# Mutating an antibody Fv against a Clostridium Hpt domain-containing protein

The target is an Hpt domain-containing protein from Clostridium: MQERFLLELKEIGVDIDGAISRLCNNIDLYKKLLNKFLEDKNFEMLIDSLENSDYKNIEIYAHTLKGLSGNLGFVELSKTCAEMVESIRKEELDSLSNIEEKIKSQYMELTTLIRMF

The starting Fv, numbered sequentially along each chain (H: heavy, L: light; target residues take no prefix): VH: EVQLQESGPSLVKPSQTLSLTCSVTGDSKRILLWSWIRKFPGNKLEYMGYINFYGKTGYHPSLKSRISITRDTSKNQYYLQLNSVTTEDTATYYCASLLQGVWGAGTTVTVSS VL: DIVLTQSPATLSVTPGDSVSLSCRASQSIILGLHWYQQKSHESPRLLIKYASLSVSGIPSRFSGSGSGTDFTLSINSVETEDFGMYFCQQLYGEIFTFGGGTKLEIK

This is the structural model for those sequences.
């Protein structure tokens, strides 16, 4: 039986097929990388940087989270992180609070689900 | 929209087993986790445990020796079994889909001889 | 398990007052905290998810803040329908424990 938690991640919009294909169909490696994503500190550092209006670090941590998310097939989280990076680079700062709320919701939903597996 | 409803006895004798049913109706396809919670006299809430859509369970350590949470996915029902009850188990019992913030109405269970 | 400590235990206010309720976690839970309201003879009602995120149908006078171990629920200009119990719940650990509650009552 294919892993049921992967089917559930696919149901909420994770690009499982793309992520697994990039890993040469190694499902065990994908599960390892999911667990490492739970231990990753970039989200916490991003939130801290946003609280301090530290735009240099906001860009760094959002860009890193974009890449980590993209590699795991979290396409919506990766897209929202890219929007944040773009807003910083263009100095379009009025939209940051809306983007921040989206990142928090997307990240917390994904990690809460992954932790229950 | 999803609805949850608890059912079971309102009175149970000490040393017996409390058995409750959570019936789920409506659009439940995005619910991944079903929880049992109880509210004691004095307005304290206790998270008792969960069952997820795989059938994996997790239980509060203080209940681990006496609690069982099971399911029947064909009936869309979730069950709580609490063994060897005492008067300290008197509470209102809720089932909930906590990630969605949806709760049943609750069922009050009194444990008394 | 993760212990949540709510303070104060009781908060007496007049409608129109603005108030803050505290929840402290025994270890970091990042943003993994929900706030609930429970009125007499009702089921808990989700007010705030993941520390600060809005819930559909909840008045905007309710807001949440904090991360890590210290969390606050704020009610801007309390209305008469807001009196009741307030609970925090963590969704980070292996089980999702609740705080002891804060009673919001009319002065």
């Amino acid at each position: 039986m294919q892993e049921r938690f992967l089917l559930e991640l696919k149901e909420i919009g994770v690009d499982i097929d793309g992520a697994i294909s990039r890993l040469c169909n190694n499902i065990d490696l994908y599960k390892k990388l999911l667990n490492k994503f739970l231990e990753d500190k970039n989200f916490e550092m991003l939130i801290d940087s946003l609280e301090n209006s530290d735009y240099k670090n906001i860009e760094i941590y959002a860009h890193t989270l974009k890449g980590l998310s993209g590699n795991l097939g979290f396409v919506e989280l990766s897209k929202t992180c890219a929007e944040m990076v773009e807003s910083i680079r263009k100095e379009e700062l009025d939209s940051l609070s809306n983007i921040e709320e989206k990142i928090k919701s997307q990240y917390m939903e994904l990690t809460t689900l992954i932790r229950m597996f | 929209e999803v609805q949850l409803q608890e059912s079971g006895p309102s009175l149970v004798k000490p040393s017996q087993t409390l058995s409750l049913t959570c019936s789920v109706t409506g659009d439940s396809k995005r619910i991944l986790l079903w929880s049992w919670i109880r509210k004691f006299p004095g307005n304290k809430l206790e998270y008792m445990g969960y069952i997820n859509f795989y059938g994996k369970t997790g239980y509060h350590p203080s209940l681990k020796s006496r609690i069982s949470i099971t399911r029947d996915t064909s009936k869309n029902q979730y069950y709580l079994q609490l063994n060897s009850v005492t008067t300290e188990d008197t509470a209102t019992y809720y089932c909930a889909s906590l990630l969605q913030g949806v709760w049943g109405a609750g069922t009050t269970v009194t444990v008394s001889s | 398990d993760i212990v949540l400590t709510q303070s104060p235990a009781t908060l007496s206010v007049t409608p129109g007052d603005s108030v803050s309720l505290s929840c402290r976690a025994s270890q970091s839970i990042i943003l993994g905290l929900h706030w609930y309201q429970q009125k007499s003879h009702e089921s808990p009602r989700l007010l705030i998810k993941y520390a600060s995120l809005s819930v559909s149908g909840i008045p905007s006078r309710f807001s949440g803040s904090g991360s890590g171990t210290d969390f606050t629920l704020s009610i801007n200009s309390v209305e008469t329908e807001d009196f009741g119990m307030y609970f925090c719940q963590q969704l980070y650990g292996e089980i999702f424990t609740f705080g002891g509650g804060t009673k919001l009552e009319i002065k």

All structures and outcomes described here are computed predictions, and none has been measured.

## Trial 1

With H:Y54->T and L:L31->F, the Fv is expected to be a much weaker binder than the starting design, which remains the current lead. In CDR-H2, tyrosine rests against R4 and F117, whereas the shorter threonine finds no stable partner. In CDR-L1, phenylalanine keeps leucine's contacts with F43, K104 and M108 and adds I47. The lost tyrosine packing is a plausible cause, but neither mutation is tested alone.

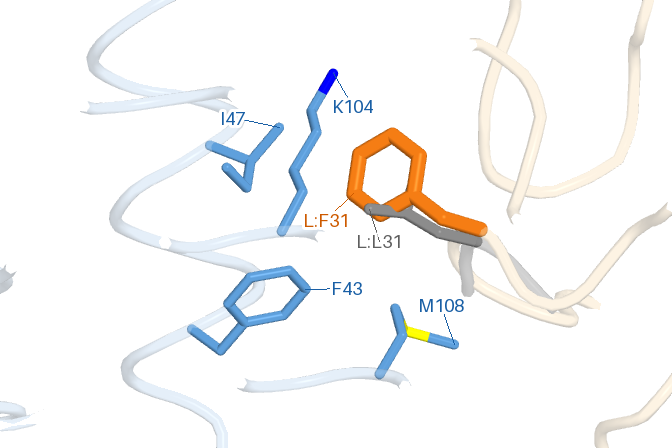
L:L31->F beside F43, I47, K104 and M108, with the old side chain gray, the new one orange and target residues blue. Dashes in these pictures mark polar contacts in a single prediction; the discussion ignores those that don't recur across predictions.

## Trial 2

Combining L:S52->Y with L:L91->V is expected to give a much weaker binder. Serine only grazes K104, while tyrosine lies against E101 and K104 and hydrogen-bonds to the backbones of E101 and S105. Valine loses leucine's light contact with T112 and R115, and L:L53 leaves E101. The heavy chain gains interactions, including a salt bridge from H:R30 to E11, so the contacts do not readily explain the decline.

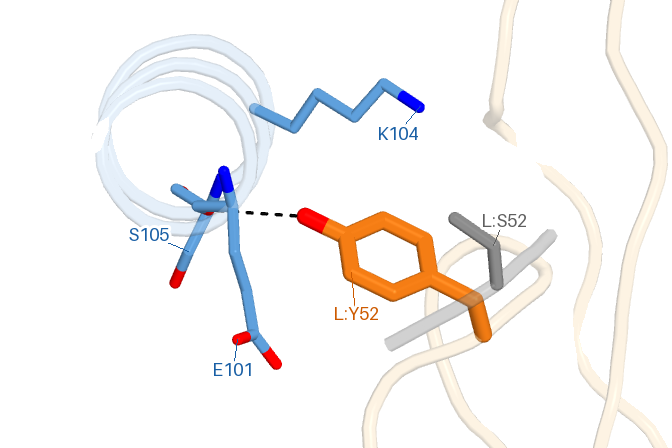
L:S52->Y with target residues E101, K104 and S105.

## Trial 3

The L:Y50->K variant is expected to be a much weaker binder. This CDR-L2 tyrosine packs against M108 and E109, and with lysine the Fv cannot be placed reliably on the target. The ring's broad surface probably matters more than any charge pair lysine could form with E109.

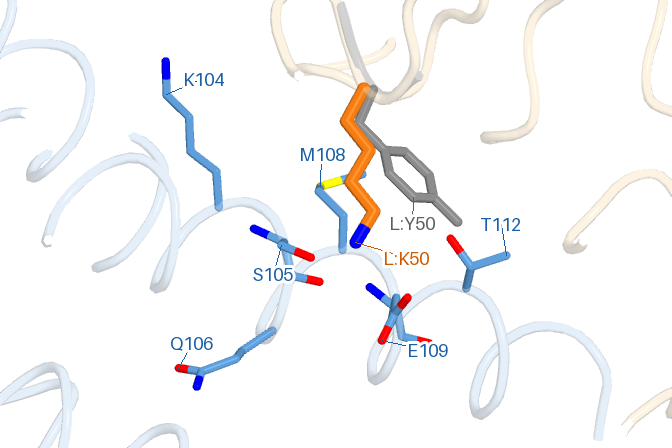
L:Y50->K laid onto the current lead's pose, near S105, M108 and E109.

## Trial 4

A much weaker binder is also expected from L:Y92->D. In CDR-L3, tyrosine lies against R115. Aspartate might seem a natural partner for arginine, yet no dependable binding arrangement emerges, suggesting that a short carboxylate cannot replace aromatic packing here.

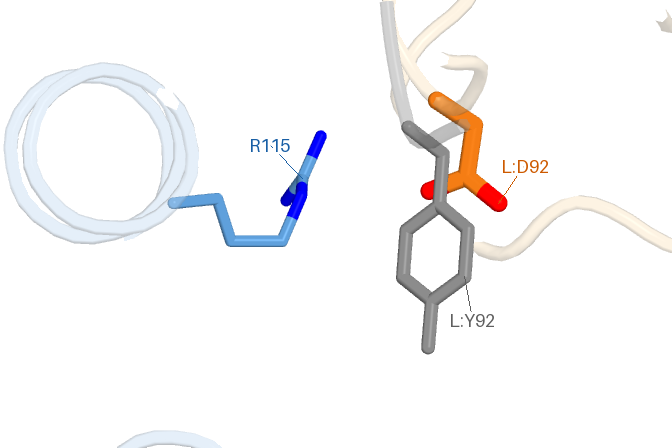
L:Y92->D with target residue R115.

## Trial 5

Together, L:L31->V and L:Y92->D are expected to make a much weaker binder. The original leucine contacts F43, K104 and M108, and the tyrosine contacts R115, but the variant's placement is too uncertain to assign new contacts. Aspartate alone already causes a large decline, so valine's effect is unknown.

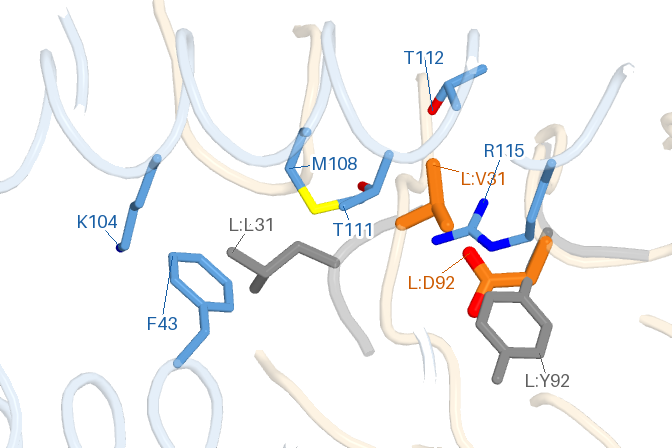
L:L31->V and L:Y92->D laid onto the current lead's pose, near F43, K104, M108 and R115.

## Trial 6

The variant carrying H:R30->F, L:L31->Y and L:G32->A is expected to be a much weaker binder. Phenylalanine loses arginine's marginal contact with E11 and I12. Tyrosine keeps F43 and M108 but drops K104, while neighboring L:I30 loses F43. Alanine, like glycine, only brushes M108, and also skims R115. Extra bulk may disturb the fit of CDR-L1.

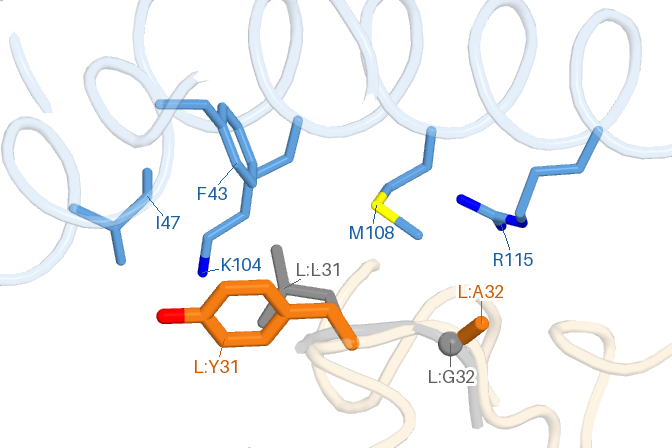
L:L31->Y and L:G32->A near F43, K104, M108 and R115.

## Trial 7

H:L32->I, H:F53->Q and H:K56->W yield what is expected to be a weaker binder. Isoleucine retains L113 but loses E8. Glutamine hydrogen-bonds to E8 and contacts E11, giving up phenylalanine's packing on R4 and F117. Tryptophan covers R4, F5 and F117, where lysine only grazes M116 and F117. The contacts do not single out a cause.

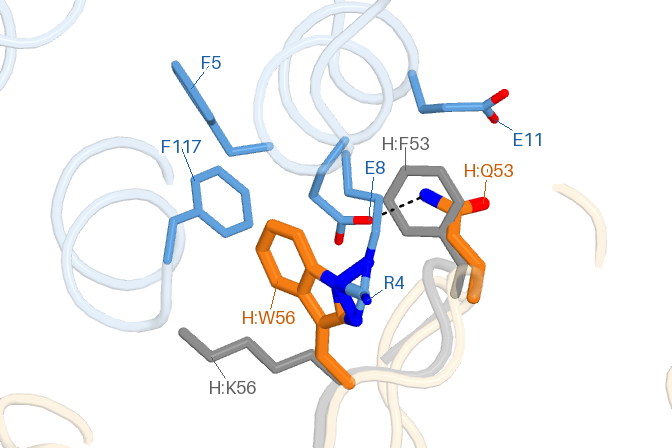
H:F53->Q and H:K56->W near R4, F5, E8, E11 and F117, with the old binder laid onto the new pose.

## Trial 8

With H:L32->K, the Fv is expected to be a stronger binder, and it becomes the current lead. In CDR-H1, leucine contacts E8 and L113. Lysine instead lies along E11 and forms a salt bridge with it, and H:F53 also gains contact with E11. A flexible, positive side chain appears to suit this acidic stretch of helix.

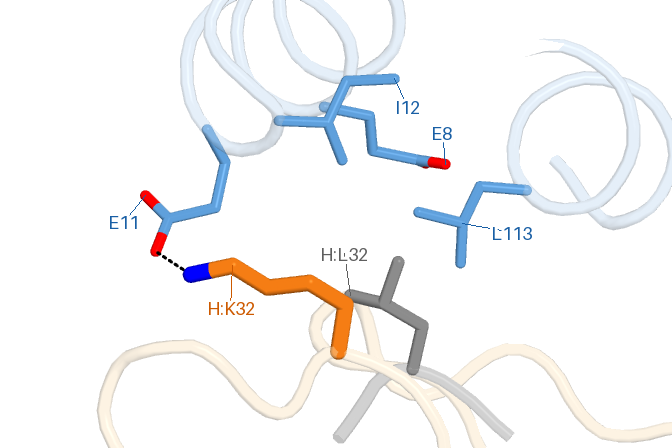
H:L32->K among E8, E11, I12 and L113.

## Trial 9

Adding L:L31->Q and L:G32->R is expected to produce a weaker binder. In the current lead, leucine nestles against F43, I47, K104 and M108, a largely nonpolar patch that glutamine hardly engages. Where glycine only skims M108, arginine packs against it and hydrogen-bonds to its backbone, T111 and T112, but approaches the positive R115. L:L91 also loses its backbone hydrogen bond to T112. Lost packing and charge repulsion may outweigh the new bonds.

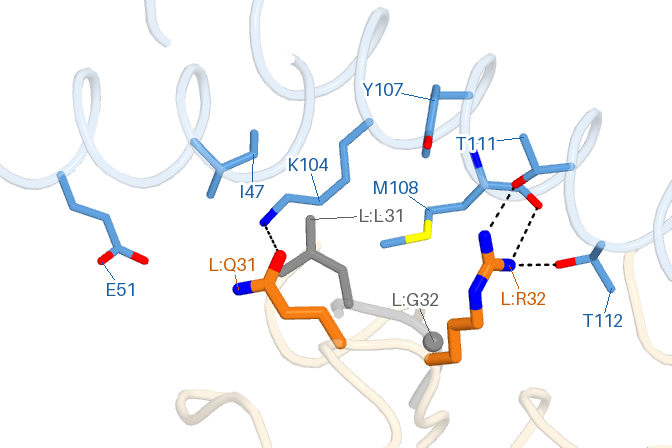
L:L31->Q and L:G32->R near I47, K104, M108, T111 and T112.

## Trial 10

A stronger binder is expected from H:F53->R with L:E94->K, and both mutations join the current lead. Arginine preserves phenylalanine's packing on E11 and adds a salt bridge. L:K94 stays peripheral, brushing R115 and M116 where glutamate brushes only M116. Nearby, H:K32 and H:L33 gain L113, and H:Y54 gains E11. The salt bridge is a likely contributor, though this trial cannot separate the mutations.

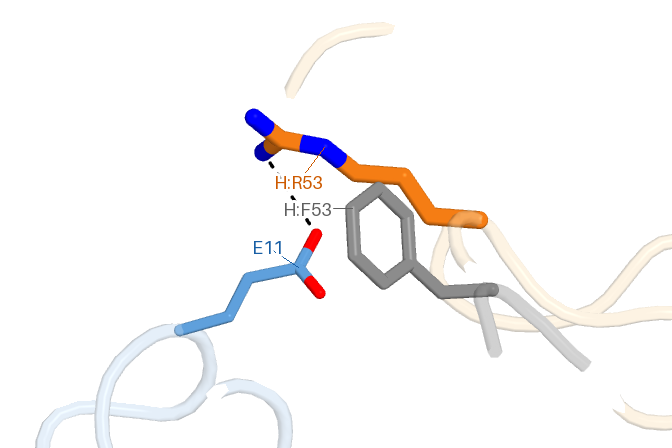
H:F53->R with target residue E11.

## Trial 11

After L:Y92->R, the Fv is expected to be a weaker binder. Arginine packs against R115 as tyrosine does, but brings two positive charges together. Since aspartate also fares poorly here, a neutral aromatic ring seems preferable to either charge.

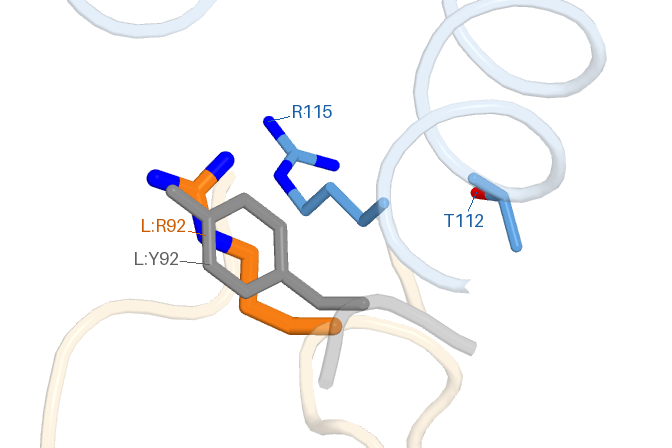
L:Y92->R beside T112 and R115.

## Trial 12

The H:Q100->H variant is expected to be about as strong a binder as the current lead, and the mutation is not kept. Both CDR-H3 side chains only just reach E109, consistent with a minor role at the interface's edge.

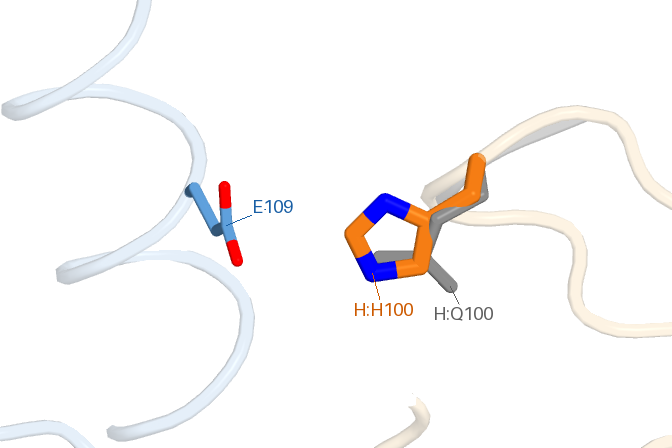
H:Q100->H with target residue E109.

## Trial 13

The combination of H:Y50->M, L:S52->W and L:L53->T is expected to be a much weaker binder. Methionine still contacts M116 but lacks tyrosine's hydrogen bond to its backbone. Tryptophan reaches E51 and K104, exceeding serine's slight contact, while threonine surrenders most of leucine's packing on E101, K104 and S105. Either loss could matter, as could the bulk replacing L:S52, a feature shared with trial 2.

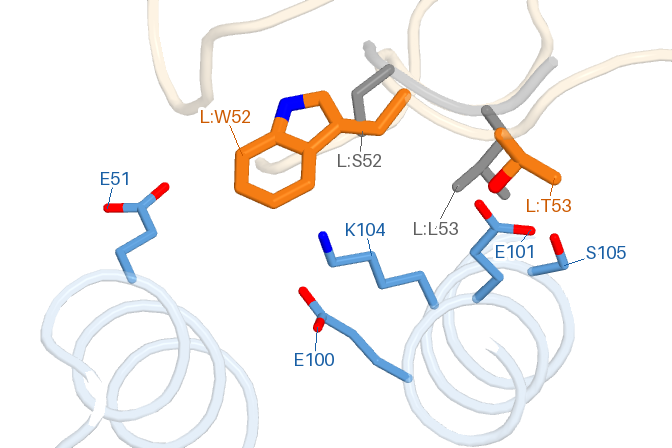
L:L53->T and L:S52->W near E51, E101, K104 and S105.

## Trial 14

Pairing H:R53->H with L:L31->E is expected to give a weaker binder. Histidine still touches E11 but, being shorter and mostly neutral, forms no salt bridge. Glutamate gains a salt bridge to K104 and keeps M108, yet loses F43 and I47. The new charge pair apparently cannot offset the combined losses.

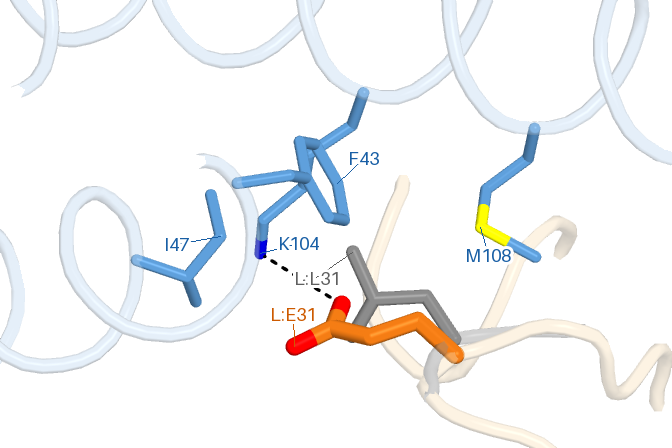
L:L31->E among F43, I47, K104 and M108.

## Trial 15

With H:Y54->L, H:L99->I and L:L53->I, the Fv is expected to be a stronger binder, so all three enter the current lead. H:L54 keeps L7 and E8, trading tyrosine's packing on R4 and E11 for a hydrogen bond from its own backbone to R4. H:I99 retains L113 and adds E109, while L:I53 keeps E101 but loses K104 and S105. H:K56 exchanges hydrogen bonds to the backbones of M116 and F117 for packing on F117. The overall fit may improve, but no single mutation can take the credit.

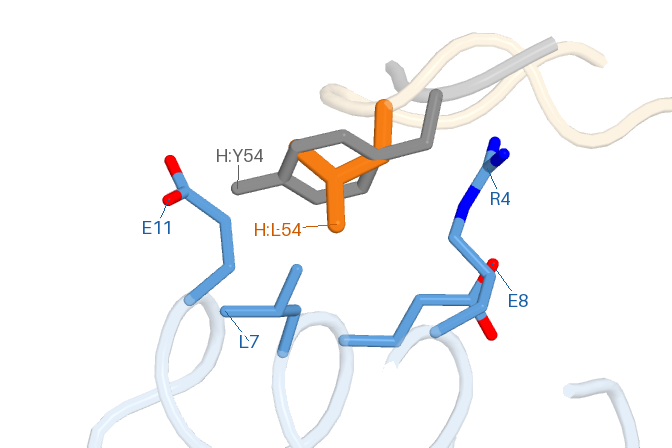
H:Y54->L beside R4, L7, E8 and E11.

## Trial 16

The reversion H:R53->F is expected to be a weaker binder, so arginine stays. Phenylalanine rests on E8 and E11 but cannot form arginine's salt bridge. H:K32 picks up a salt bridge to E11, apparently without fully compensating. This isolated change supports a role for arginine's charge.

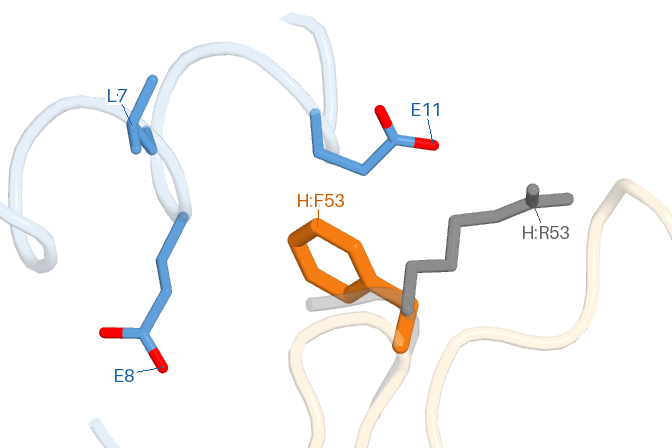
H:R53->F near L7, E8 and E11.

## What the target wants from a binder

The best design comes from trial 15 and is expected to be a much stronger binder than the start. It carries H:L32->K, H:F53->R, H:Y54->L, H:L99->I, L:L53->I and L:E94->K.

Its sequence is: VH: EVQLQESGPSLVKPSQTLSLTCSVTGDSKRIKLWSWIRKFPGNKLEYMGYINRLGKTGYHPSLKSRISITRDTSKNQYYLQLNSVTTEDTATYYCASLIQGVWGAGTTVTVSS VL: DIVLTQSPATLSVTPGDSVSLSCRASQSIILGLHWYQQKSHESPRLLIKYASISVSGIPSRFSGSGSGTDFTLSINSVETEDFGMYFCQQLYGKIFTFGGGTKLEIK

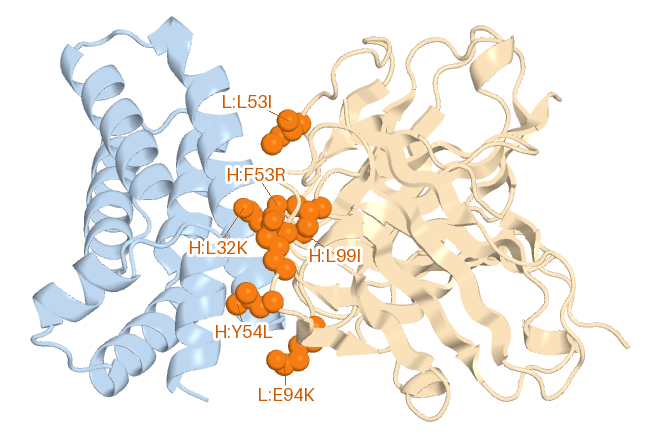
The final complex, with the target pale blue, the binder pale orange and side chains that differ from the start as orange spheres.

The predictions favor long, positive side chains near E11. H:R53 supplies the final salt bridge, while H:K32 rests on I12 and L113. They also favor keeping aromatic L:Y50 against M108 and E109, and L:Y92 against R115.

Evidence from combined mutations is less direct. It supports a medium-sized aliphatic residue, L:L31, on the patch formed by F43, I47 and M108, and the hydrogen-bonding H:Y50 at M116. Aliphatic H:L54, H:I99 and L:I53 are favored as a set.

The predictions argue against replacing L:Y50 or L:Y92 with charged residues and, more tentatively, against polar or aromatic replacements for L:L31 and large rings in place of L:S52. Complementary charge appears most useful where the new side chain also packs against the target.